Engineer: A lone tryptophan sits in the N-terminal strand of our target, a DUF721 domain-containing protein from Selenomonadaceae.

The target sequence is: MMEKEWLLNNPHLTAEKMSPIEERIPAARAEVHEGLSRAKGILGEEGYKKYLAPLQNLAKSGTTLLVTVRTARERTMLVKECLPALKEAFGANVVKVVAV

The starting minibinder, 93 residues long, is: DENQNILIWLTDDKSVILTKEGVIVQNSWNKFIESDDPKEIEKILKEILKKYSKLLSKRDKKILKLIIKHIKKGKKIVKIKNIGDAKIIEFSN

Analyst: Every structure and binding outcome here comes from computation rather than measurement.

Engineer: Should binder swaps serine 28 to glutamate, lysine 75 to arginine and phenylalanine 91 to glycine go into affinity maturation?

Analyst: No; they are predicted to undermine binding. Lys75 forms a salt bridge with target Glu3, Phe91 pairs with that residue's backbone, and Ser28 grazes target Arg29. The variant has no reliable placement. Glycine may loosen the pairing strand, but no swap is isolated.

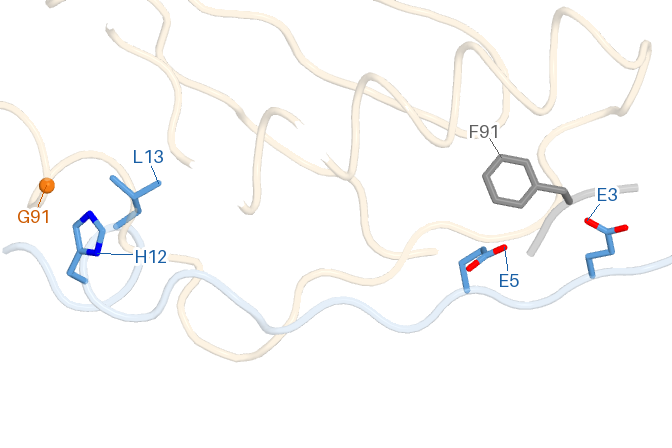
Phenylalanine 91 to glycine is overlaid on the earlier pose, old residue gray, new orange, and target residues including Glu3 and Glu5 blue. These views use one predicted model apiece and draw its polar contacts as dashes; only those that persist from model to model count as bonds in the text.

Engineer: How does predicted affinity change with isoleucine 88 to histidine?

Analyst: It rises, making this the current lead. Isoleucine rests against target Lys4 and Trp6, whereas histidine hydrogen-bonds to target Glu5. That may help, as may a new hydrogen bond between binder Asn3 and target Arg75.

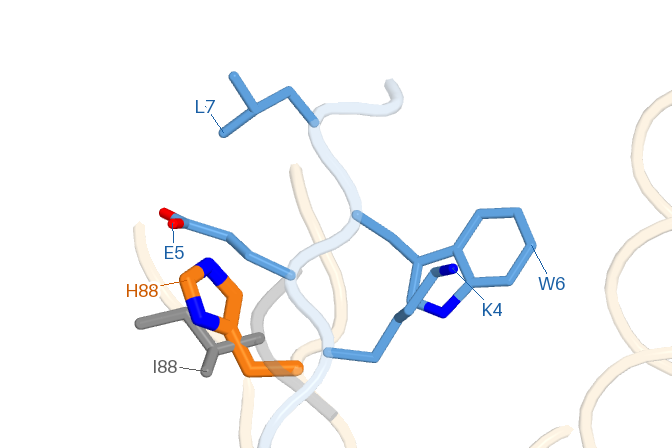
Isoleucine 88 to histidine is shown with target Lys4, Glu5 and Trp6.

Engineer: Is binding worse or better with lysine 87 to leucine?

Analyst: Far worse, as modelled. Lys87 pairs backbone to backbone with target Trp6, and the variant cannot be placed confidently. Leucine could make the same bond, so that contact doesn't explain the loss.

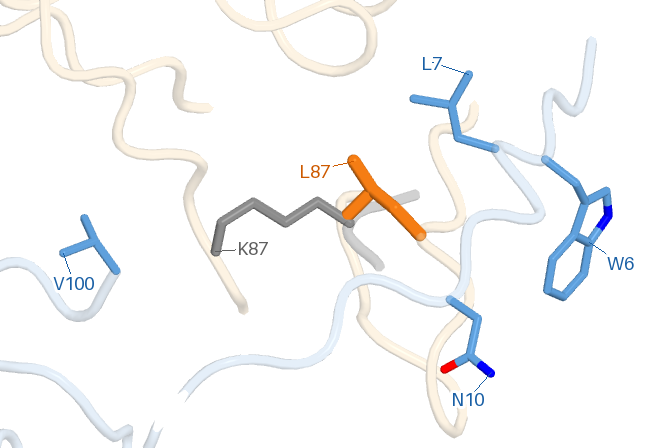
Lysine 87 to leucine is shown with target Trp6, Leu7 and Asn10.

Engineer: Do phenylalanine 32 to valine, glutamate 34 to tyrosine and histidine 88 to phenylalanine improve on the current lead?

Analyst: No, predicted binding declines sharply, leaving the docking uncertain. Phe32 covers target Ala59, Lys60, Ser61, Thr64 and Leu66, probably too broad a patch for valine. The other swaps remove the groups bonding to target Lys96 and Glu5, so any could contribute.

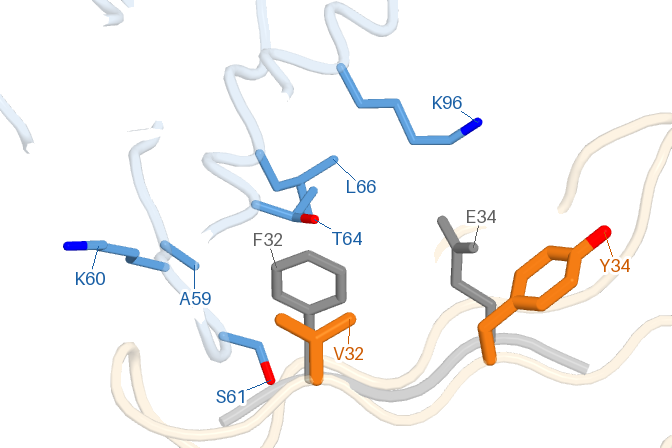
Phenylalanine 32 to valine and glutamate 34 to tyrosine are overlaid on the earlier pose near target Ala59, Leu66 and Lys96.

Engineer: Should glutamine 4 to lysine go forward?

Analyst: No; it is expected to weaken binding. This loop glutamine only brushes the target, while lysine hydrogen-bonds to the backbone of target Arg70. However, binder Asn3 loses its bond to target Arg75, which may outweigh the gains.

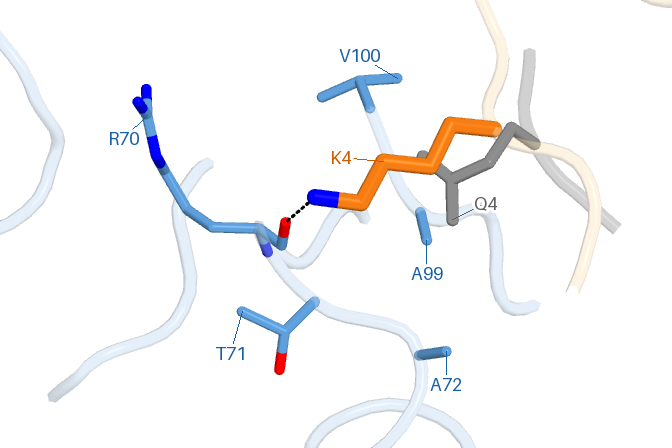
Glutamine 4 to lysine is shown with target Arg70, Thr71 and Ala72.

Engineer: Describe the effect of leucine 7 to lysine, glutamate 34 to asparagine and histidine 88 to phenylalanine.

Analyst: Predicted affinity falls steeply, and no dependable pose emerges. A charge replaces the leucine lying against target Val100, and asparagine cannot keep the salt bridge to target Lys96. Phenylalanine also lacks histidine's means of bonding to target Glu5. Their effects cannot be separated.

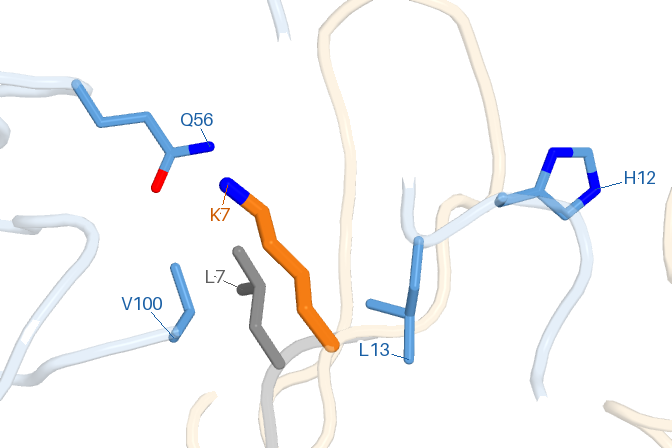
Leucine 7 to lysine is shown with target Leu13, Gln56 and Val100.

Engineer: Is binding better or worse with asparagine 3 to tyrosine?

Analyst: Much worse, by prediction. The bond to target Arg75 disappears, and tyrosine merely skims target Ala99. Neighbouring binder residues gain contacts, suggesting that the loop rearranges without making up the loss.

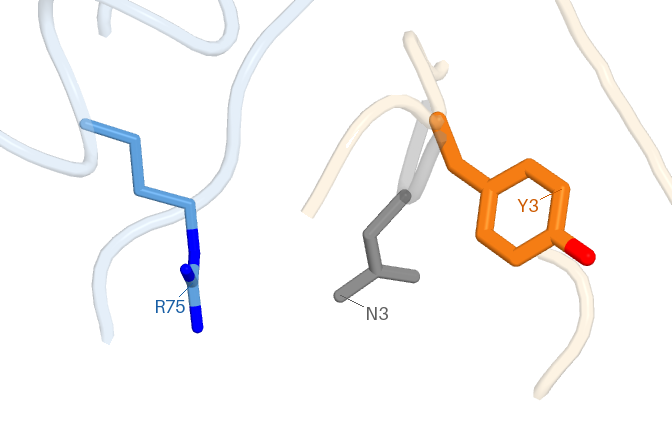
Asparagine 3 to tyrosine is shown with target Arg75.

Engineer: Does arginine 59 to tryptophan improve on the current lead?

Analyst: No, computed binding drops heavily, and the placement becomes doubtful. This helix arginine only grazes target Trp6 in the lead, so its contacts don't account for such a large loss.

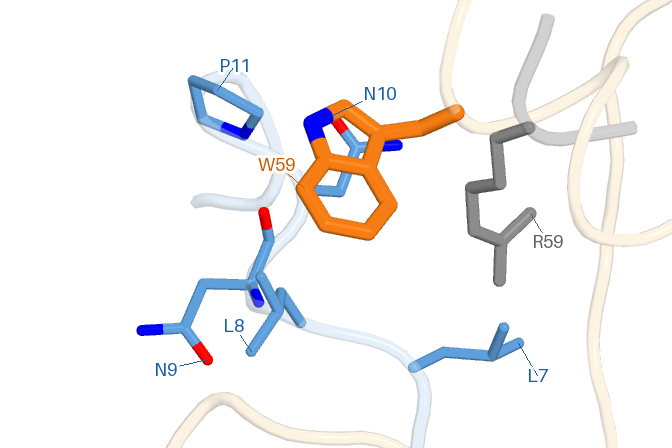
Arginine 59 to tryptophan is shown with target Leu8, Asn9 and Asn10.

Engineer: Should tryptophan 9 to proline go into maturation?

Analyst: No; it is predicted to damage binding badly. Trp9 sits against target His12, Leu13 and Asn57, and the variant has no trustworthy pose. Proline removes the large ring and a backbone hydrogen-bond donor, probably disturbing the binder's first strand too.

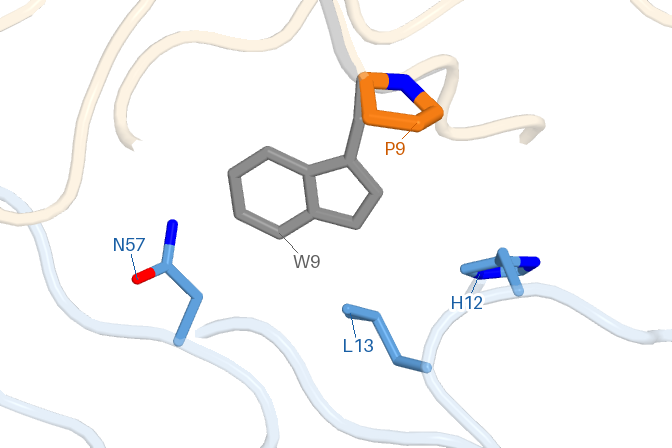
Tryptophan 9 to proline is overlaid on the earlier pose near target His12, Leu13 and Asn57.

Engineer: What happens with asparagine 5 to serine, asparagine 30 to glycine and serine 92 to alanine?

Analyst: Predicted affinity rises greatly, and all three join His88 in the current lead. Ser5 keeps the backbone pairing with target Ala99 and adds packing against target Val100. Gly30 pairs with the backbone of target Lys60, which asparagine only brushed. Ala92 meets target Met2, whereas serine had no steady partner.

The pose also shifts, and binder Trp29 gains contacts with target Ile21 and Arg24. Smaller side chains may allow a closer fit, though no single swap can take the credit.

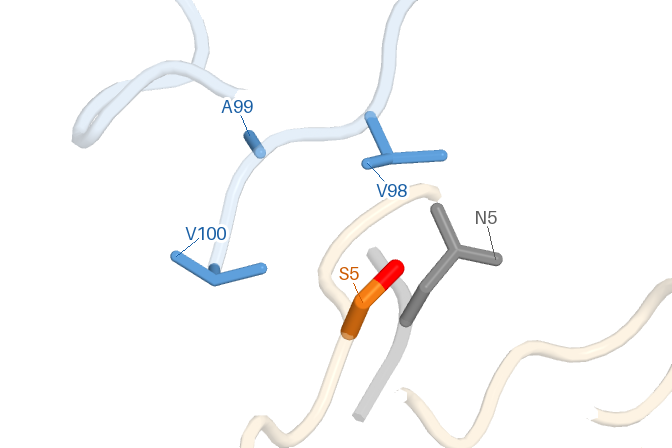
Asparagine 5 to serine is shown with target Val98, Ala99 and Val100.

Engineer: Is binding worse or better with asparagine 27 to isoleucine?

Analyst: Far worse in the model. Asparagine only skims target Asn57 and Ala59, and isoleucine makes no lasting contact. The effect may be indirect, since nearby binder Trp29 loses its hold on target Ile21 and Arg24.

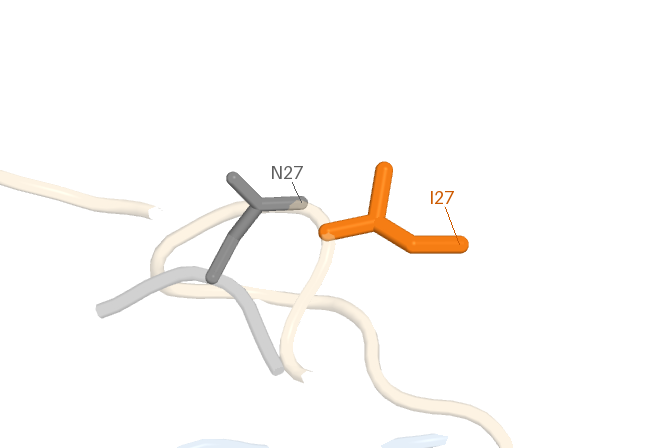
Asparagine 27 to isoleucine is shown with the old binder overlaid on the new pose and no target residue near enough to draw.

Engineer: Does histidine 88 to methionine improve on the current lead?

Analyst: No, predicted binding is on a par, so histidine stays. In this pose both residues lie against target Lys4 and Trp6. Histidine no longer bonds to target Glu5, so packing seems sufficient here.

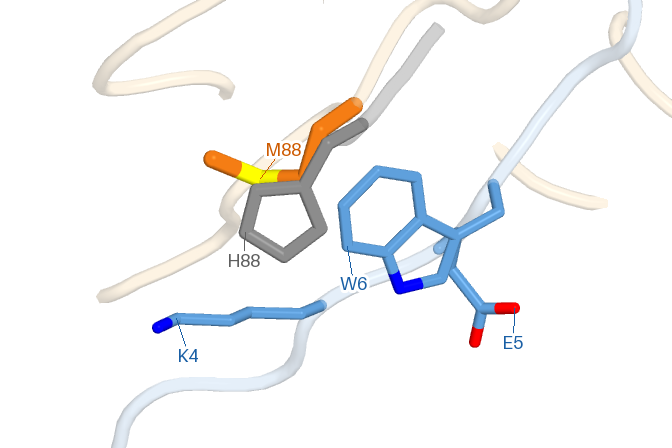
Histidine 88 to methionine is shown with target Lys4, Glu5 and Trp6.

Engineer: Should lysine 87 to leucine go forward on this lead?

Analyst: No; it is again expected to weaken binding severely. Both residues pair with and rest against target Leu7, so the local contacts don't explain it. Elsewhere, binder Ile17 loses target Val100, and binder Trp29 loses target Arg24 and Gln56.

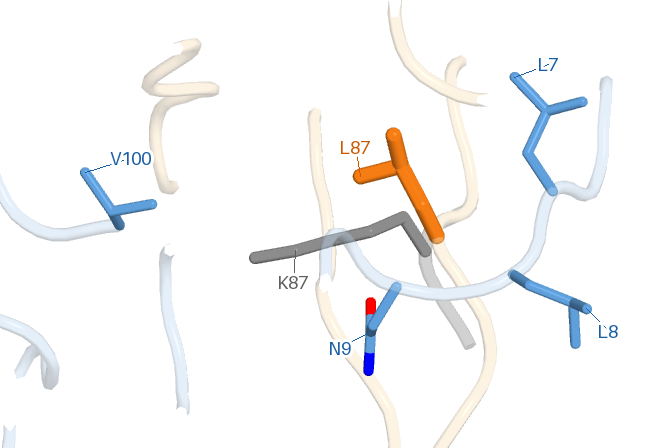
Lysine 87 to leucine is shown with target Leu7, Leu8 and Asn9.

Engineer: How does affinity change with isoleucine 89 to asparagine?

Analyst: Predicted affinity plunges, with no convincing docking. Ile89 pairs with the backbone of target Glu5 and leans on target Leu7. A polar asparagine probably suits neither that hydrophobic neighbour nor the strand.

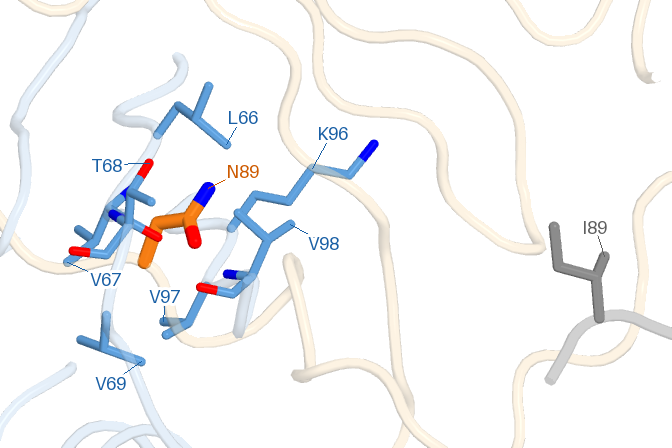
Isoleucine 89 to asparagine is overlaid on the earlier pose, with target Leu66, Thr68 and Val98 drawn.

Engineer: Is binding better or worse with glycine 30 to aspartate?

Analyst: Worse, as computed. The backbone pairing with target Lys60 goes, and aspartate lands near target Glu31, where like charges probably repel. Binder Trp29 also loses target Ile21 and Arg24.

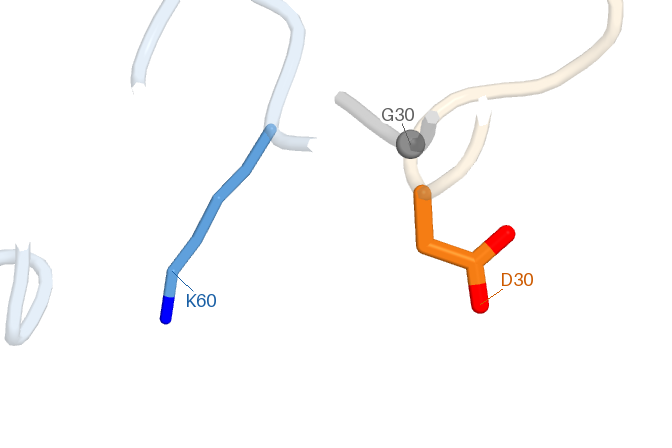
Glycine 30 to aspartate is shown near target Lys60, with the old binder overlaid on the new pose.

Engineer: Do serine 5 to tyrosine, leucine 7 to serine and arginine 59 to threonine improve on the current lead?

Analyst: No, modelled binding declines drastically, and the pose is unresolved. Binder Ser5 and Leu7 both touch target Val100, where tyrosine may crowd and serine offers little hydrophobic surface. Threonine may be too short for arginine's bonds to the backbone of target Leu8 and Asn9. Any of these could matter.

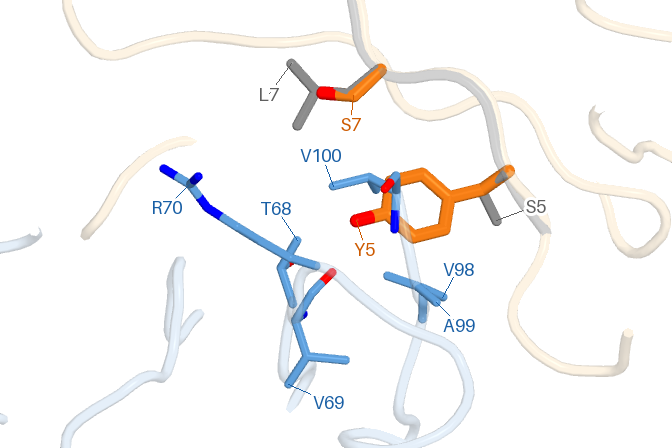
Serine 5 to tyrosine and leucine 7 to serine are overlaid on the earlier pose near target Val98, Ala99 and Val100.

Engineer: Which design is best overall?

Analyst: The one combining isoleucine 88 to histidine, asparagine 5 to serine, asparagine 30 to glycine and serine 92 to alanine. It is predicted to bind far better than the start, with a confidently modelled interface.

Its sequence is: DENQSILIWLTDDKSVILTKEGVIVQNSWGKFIESDDPKEIEKILKEILKKYSKLLSKRDKKILKLIIKHIKKGKKIVKIKNIGDAKHIEFAN

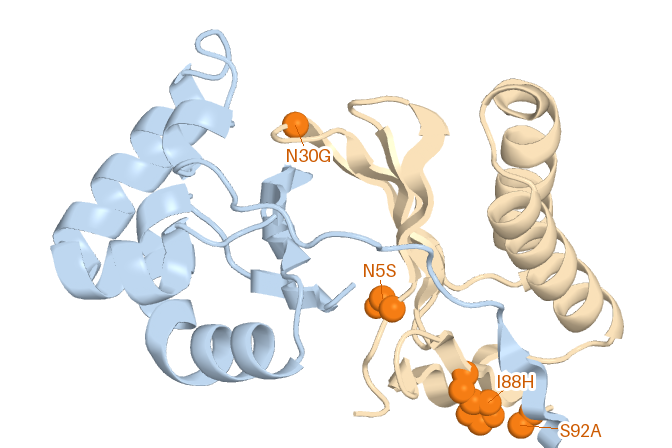
The final complex shows the target pale blue, the binder pale orange and the changed side chains as orange spheres.

Engineer: What does this target want from a binder?

Analyst: The predictions favor a strand, binder residues 87 to 92, running along the target's N-terminal strand. They favor lysine at 87, histidine or methionine at 88 against target Trp6, and a hydrophobic side chain at 89 against target Leu7.

Elsewhere they favor aromatic Trp29 and Phe32 covering broad patches, glycine at 30, and acidic Glu34 facing target Lys96. Small Ser5 and hydrophobic Leu7 meet target Val100, while Asn3 bonds to target Arg75. Several of these preferences rest only on contacts or combined swaps.

The predictions argue against bulky aromatics at binder positions 3 and 59, lysine at 4, proline at 9, isoleucine at 27, aspartate at 30, leucine at 87 and asparagine at 89. Even a residue that hardly touches the target can be costly to change.